Interviewer: What is the target?

Designer: A suppressor of fused domain protein from Gammaproteobacteria, possibly one domain of a longer chain.

Interviewer: Its sequence is MSLIQHVENYLGTIDRGWKDHESENNLQIVSFVNCPGETVSTFISLGMSAEVLEMSDSRTVRQEIVFSAYTIFNSNVIVSFLISLCEGILGRGQAVLRGEVIPLSPELAQKIGFEFVYCTIPVFFEDDFCSYNETSPSTVMVWVLPIYRSEADYIYRKGWERFEDLLEEKDPDLCLLGREPVT

The starting design, a 72-residue minibinder, is MEFSPEFLEFLEEARKRGFPSWEEMSDEEKLELAREYNRKYGRRKFIKDEEGRVVDKNGKPLDPPLRIVQER

Co-folded model of the target and the binder:
């Protein structure tokens, strides 16, 4: 079973695709409508997993990025943001871990309306989606969630586990580009 | 775009409140209703089991084989 088939088993049929022909990794972004729920779209990278990325403890992993937002948001803006983010991750050669905060360049921040992204597990979907084991090492799906500076600062002071507790407690609209910060 | 029967029923109730049909709605109206629907019927995120592990929609711990975990 291919990575595309794996993703489609959990997210449904691909709606659209975007290909970055200038990418060395032949990077693509694909979208799924009404996923995870009505009027929300999810975007998945394809091609990041061609590279083996190092973890801080010297283990290795392959990764693809997951992003979800209301469908009315401009998909070309979202895709441009995701391609730039993926290229930045690949350029550093290090995996992005759950709990990690990535500051965005001013250009990316302008495009998406947030100064940072938070990396975590794709909680909208089933556990079996999160890992594609037909590659060696396995390909893990990483949800990137745009966050504000105040939230990034909270994660630095209190840790990512406390931040995820806060997200559970406050239950913000995580698909809304323009949501209020939780802290 | 194909909507579930549940969402179509929600839109019909919105029409009784004065919203136009989905196709005629402004982007602002569409977002307002989409957010209302997801707040009411959407799954909460980062729900934990009794052992403090974040679970998926079926209650299964989200624990991919090569965890992406910040060690400190």

What is the site like?

Designer: It spans loops, strands and helices, mixing hydrophobic residues such as Tyr70, Val123 and Trp143 with acidic ones such as Asp127 and Asp173. The binder meets it mainly with its second helix and the long loop that follows. Every structure and outcome here is a computed prediction, with no laboratory measurement behind it.

Interviewer: What happens with R35S and F46A in the binder?

Designer: The variant is a far poorer predicted binder. Arg35, in the second helix, lies against the target's Tyr70 and Leu176 and forms a salt bridge with Asp173; serine keeps only a hydrogen bond to Asp173. Phe46, in the loop, nestles among the target's Val123, Trp143, Glu164, Leu167 and Glu168, where alanine makes no lasting contact. The pose shifts, and either loss could be responsible.

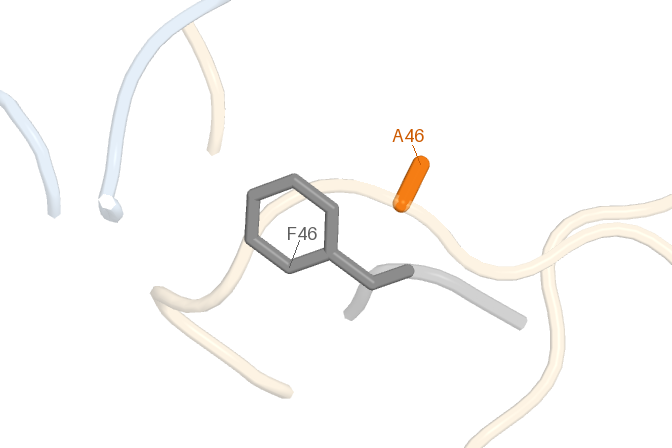
F46A, with the old binder laid onto the new pose: the old side chain is gray, the new one orange, and no target residue (blue in the close-ups) is near enough to draw. Throughout, dashed lines are the polar contacts of just the one model drawn; a bond that most other predictions lack is treated as absent in the text.

Interviewer: And L62I with I68T?

Designer: The modelled interface improves, and this becomes the template. Both sit in the long loop. Ile62 keeps leucine's contacts with the target's Ile121 and Asp127 but gives up Val123. Position 68 leaves the target's Leu97 and Arg98 for Ser56 and Asp57, polar neighbours that may suit threonine. The binder's Pro64 and Leu66 also gain hydrophobic contacts, so the benefit may come from the loop resettling.

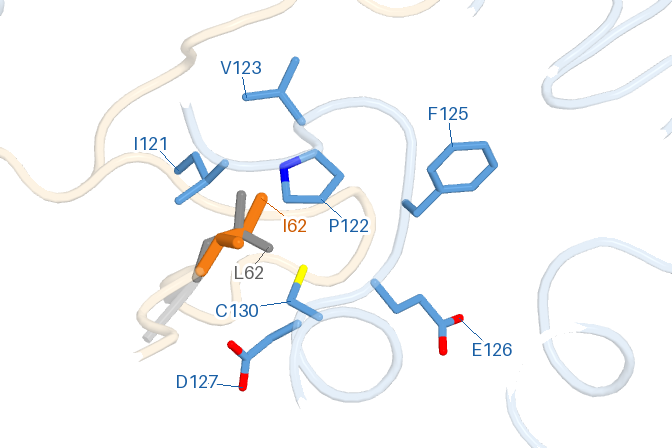
L62I beside the target's Ile121, Val123, Asp127 and Cys130.

Interviewer: What about R35F and D56A?

Designer: They are predicted to weaken binding greatly, and no reliable pose emerges. Phenylalanine cannot replace Arg35's salt bridge, and alanine cannot make the hydrogen bond from the binder's Asp56 to the backbone of the target's Asp127. Either might matter.

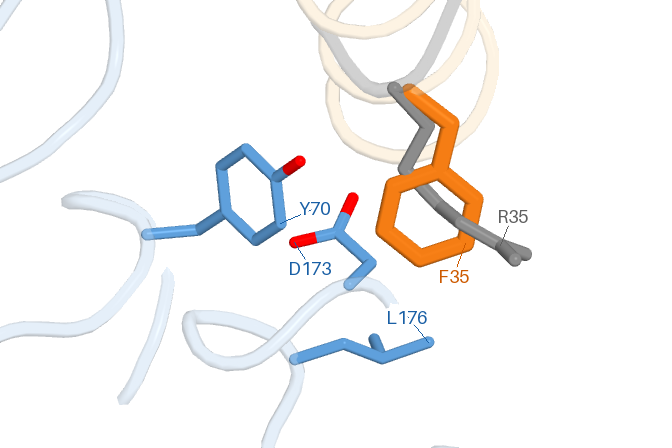
R35F with the target's Tyr70, Asp173 and Leu176.

Interviewer: How do F7H and A34G fare?

Designer: The variant ranks much worse. Phe7, in the first helix, rests against the target's Glu38 and Thr39; histidine hydrogen-bonds to Glu38 but loses Thr39. Ala34, in the second helix, fits against the target's Thr39 and Tyr70, which glycine only grazes. Glycine may also loosen that helix.

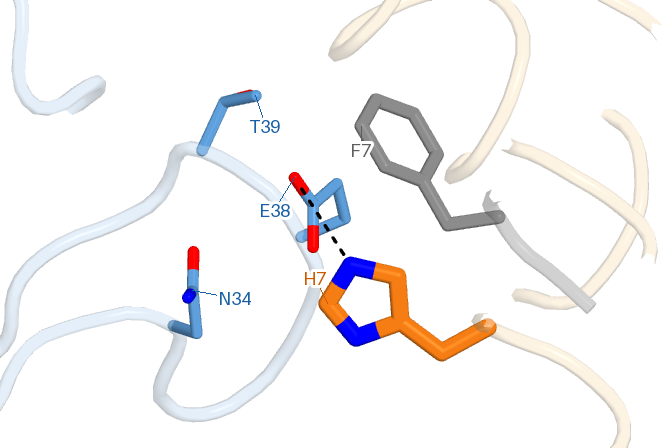
F7H near the target's Asn34, Glu38 and Thr39.

Interviewer: Suppose F7N is paired with R67M.

Designer: Predicted binding is essentially unchanged, so the template stays. Asn7 merely brushes the target's Glu38. In the loop, Arg67 contacts the target's Arg59, Trp160 and Glu161, whereas methionine lies along Met55, Ser56 and Arg59 and pairs its backbone with Arg98. Phe7 may be dispensable, or the changes may offset each other.

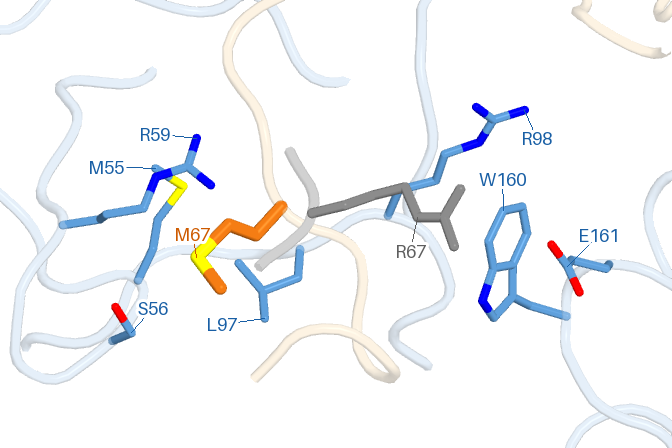
R67M among the target's Met55, Ser56, Arg59, Arg98, Trp160 and Glu161.

Interviewer: What do R35A and K60G do?

Designer: The modelled interface deteriorates sharply. Ala35 scarcely reaches the target's Tyr70 and Asp173, and glycine removes the salt bridges from the loop's Lys60 to the target's Asp127 and Asp128. The pose moves, plausibly because positive charges are lost from two acidic patches at once.

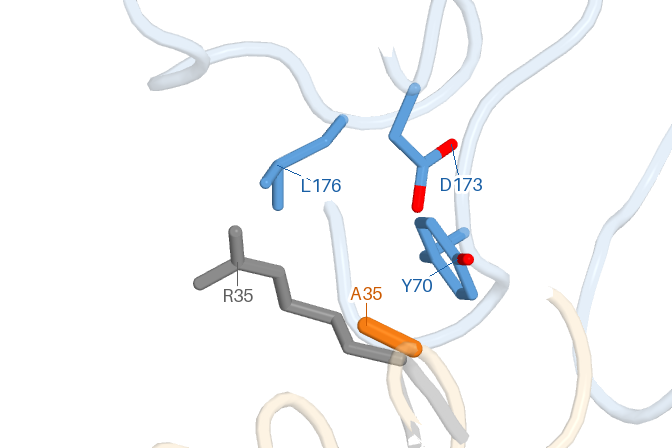
R35A facing the target's Tyr70, Asp173 and Leu176.

Interviewer: And A34E with Q70N?

Designer: That is a much poorer predicted binder. Glu34 still touches the target's Thr39 and Tyr70, and the binder's Gln70, near its tail, has only a faint contact with the target's Asp57 to lose. The contacts don't explain so large a drop, though a bulky acid may be unwelcome at position 34.

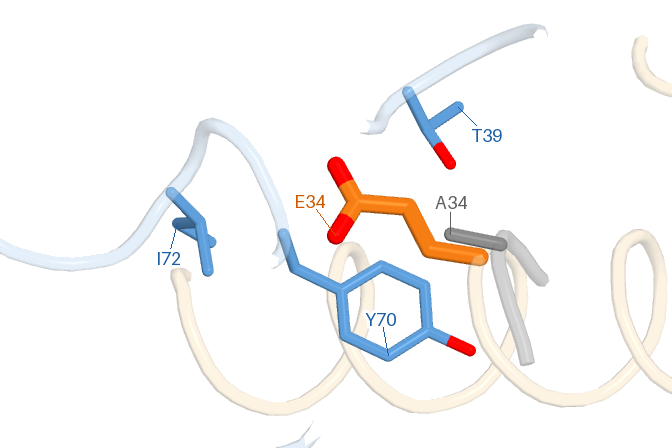
A34E next to the target's Thr39, Tyr70 and Ile72.

Interviewer: How about R44Q and K45L?

Designer: The variant ranks far worse, with no dependable pose. In the template's loop, Arg44 forms a salt bridge with the target's Asp171 and a hydrogen bond to the Glu168 backbone, while Lys45 lies across Val123 and Phe124. Removing both charges probably costs attraction to this acidic region.

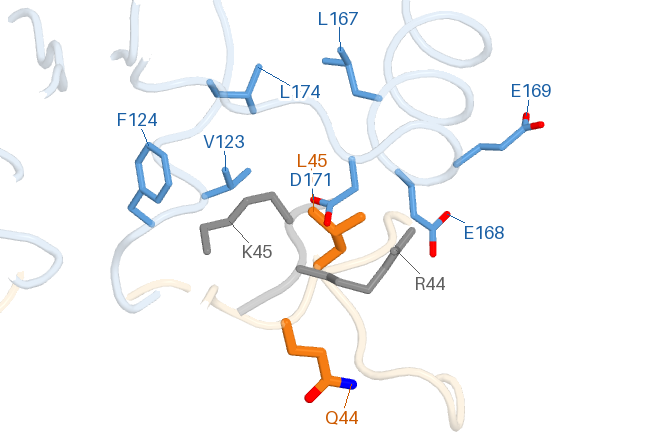
R44Q and K45L laid onto the template's pose, near the target's Val123, Phe124, Glu168 and Asp171.

Interviewer: What comes of A34N and L66Q?

Designer: Binding is predicted to be far weaker, and the pose is uncertain. Asparagine puts a larger, polar group where Ala34 fits closely. Glutamine replaces a leucine that covers the target's Ile121, Val140 and Val142, a hydrophobic patch unlikely to welcome an amide. Their effects can't be separated.

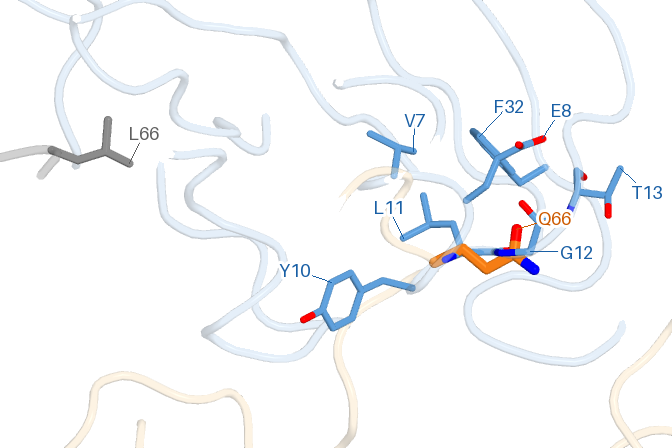
L66Q laid onto the template's pose, with the target's Val7, Tyr10, Leu11 and Phe32.

Interviewer: And R35Y together with R44I?

Designer: This variant ranks much lower than the template. Tyr35 touches the target's Asp173 without a salt bridge and loses Tyr70 and Leu176. Ile44 trades Glu168 and Asp171 for the target's Pro36, Phe124, Trp143 and Cys175. The new hydrophobic contacts apparently don't make up for the arginines.

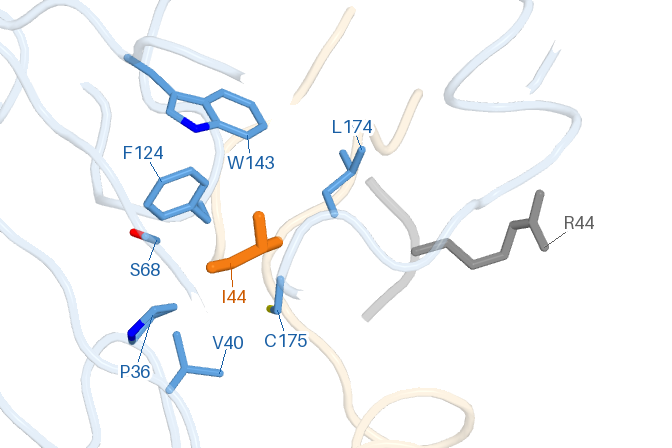
R44I, with the old binder laid onto the new pose, near the target's Pro36, Phe124, Trp143 and Cys175.

Interviewer: What about N38L and F46R?

Designer: The pair is predicted to weaken binding severely, leaving no trustworthy pose. Leucine cannot make the hydrogen bond from Asn38, in the second helix, to the target's Tyr70. Arginine brings a charge into Phe46's largely hydrophobic pocket.

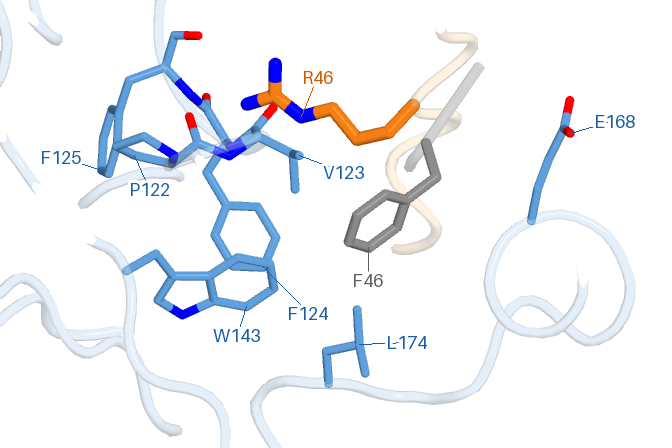
F46R laid onto the template's pose, by the target's Val123, Phe124, Trp143 and Glu168.

Interviewer: And F46R with F7D?

Designer: It is also a far poorer predicted binder, again without a settled pose. Asp7 would bring like charge near the target's Glu38. The shared F46R suggests that the pocket's flanking glutamates don't make arginine a substitute for the ring, although no variant isolates that change.

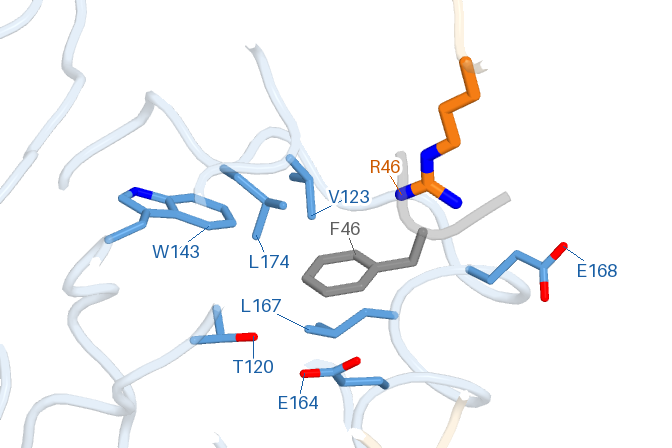
F46R laid onto the template's pose, among the target's Val123, Trp143, Glu164 and Leu167.

Interviewer: How do F3D and R67E fare?

Designer: The variant is predicted to bind more tightly and becomes the template. Position 3, near the binder's start, only skims the target's Asn34 and Glu38 before and after. Glu67 gives up arginine's contacts with the target's Trp160 and Glu161, but forms a salt bridge with Arg59, hydrogen-bonds to Ser56, touches Met55 and pairs its backbone with Arg98. That network probably outweighs the nearby negative charge of the target's Asp57, though F3D may contribute.

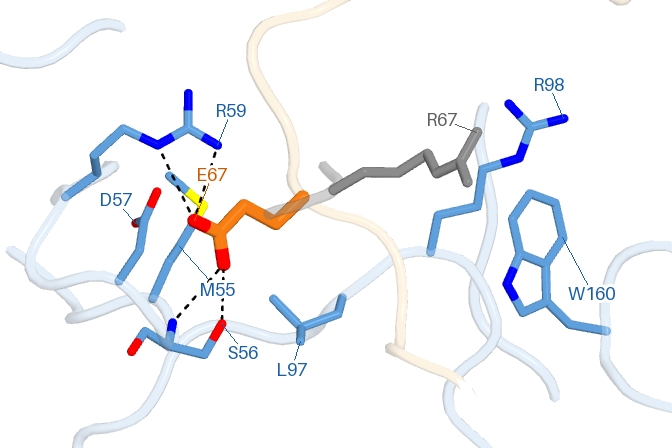
R67E amid the target's Met55, Ser56, Asp57, Arg59 and Arg98.

Interviewer: What happens with E2N and E67R?

Designer: The modelled interface deteriorates. The binder's Glu2 has no stable contact, and asparagine adds only faint ones with the target's Asn34 and Glu38. Arg67 loses glutamate's network and just grazes Met55, Arg59 and Leu97, while the binder's Val69 loses its backbone pairing with Arg98. Since Asp3 remains, this points to position 67 as the likelier source of the earlier gain.

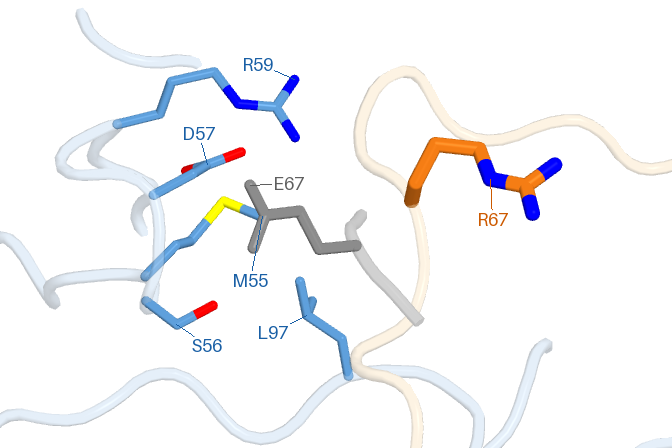
E67R near the target's Met55, Ser56, Arg59 and Leu97.

Interviewer: And E67R with K30V?

Designer: That ranks far worse. Position 30, in the second helix, touches the target's Ile72 as either lysine or valine. Arg67 finds a salt bridge with the target's Asp57 but sits near the like-charged Arg59, and the pose shifts. Valine's poor fit in helices may add to the cost.

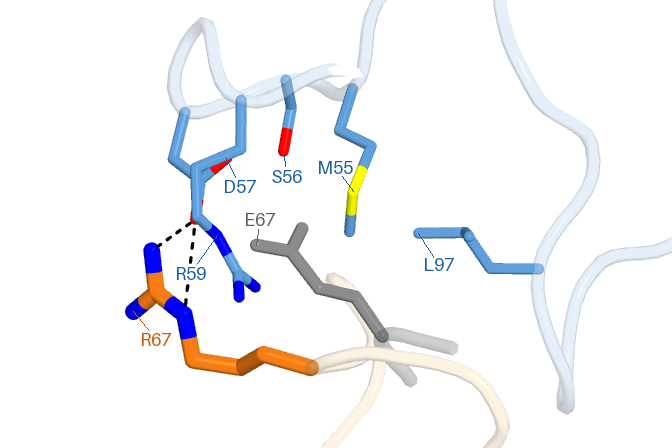
E67R alongside the target's Ser56, Asp57 and Arg59.

Interviewer: Which design comes out best?

Designer: The one carrying F3D, L62I, R67E and I68T. It ranks far better than the start, and its interface is predicted with confidence: MEDSPEFLEFLEEARKRGFPSWEEMSDEEKLELAREYNRKYGRRKFIKDEEGRVVDKNGKPIDPPLETVQER

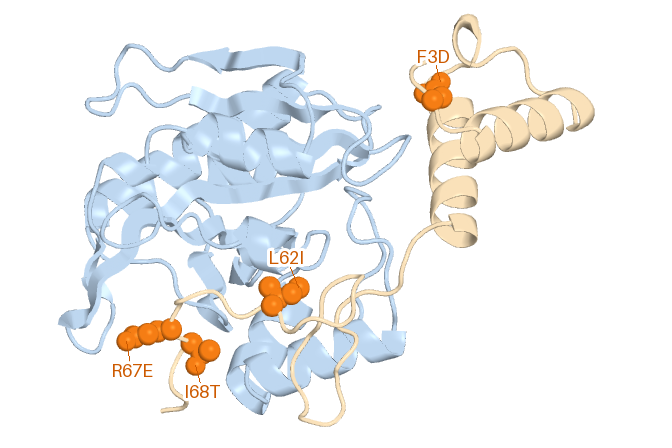
The whole final complex, with the target pale blue, the binder pale orange and the side chains that differ from the start as orange spheres.

Interviewer: So what does this target want from a binder?

Designer: Changes come in pairs, so single positions remain inferences. In the second helix, the predictions favor a small Ala34 against the target's Thr39 and Tyr70, Asn38 hydrogen-bonding to Tyr70, and Arg35 reaching Asp173. In the loop, they favor aromatic Phe46 by the target's Val123 and Trp143, positive side chains at 44, 45 and 60, hydrophobic Ile62 and Leu66 over the Ile121 and Val140 patch, and Thr68 alongside them. At 67 they favor glutamate, facing the target's Arg59 and Ser56.

They disfavor stripping positive charge from beside the acidic patches, shrinking or charging Phe46, putting glycine or larger polar residues at 34, and placing arginine at 67.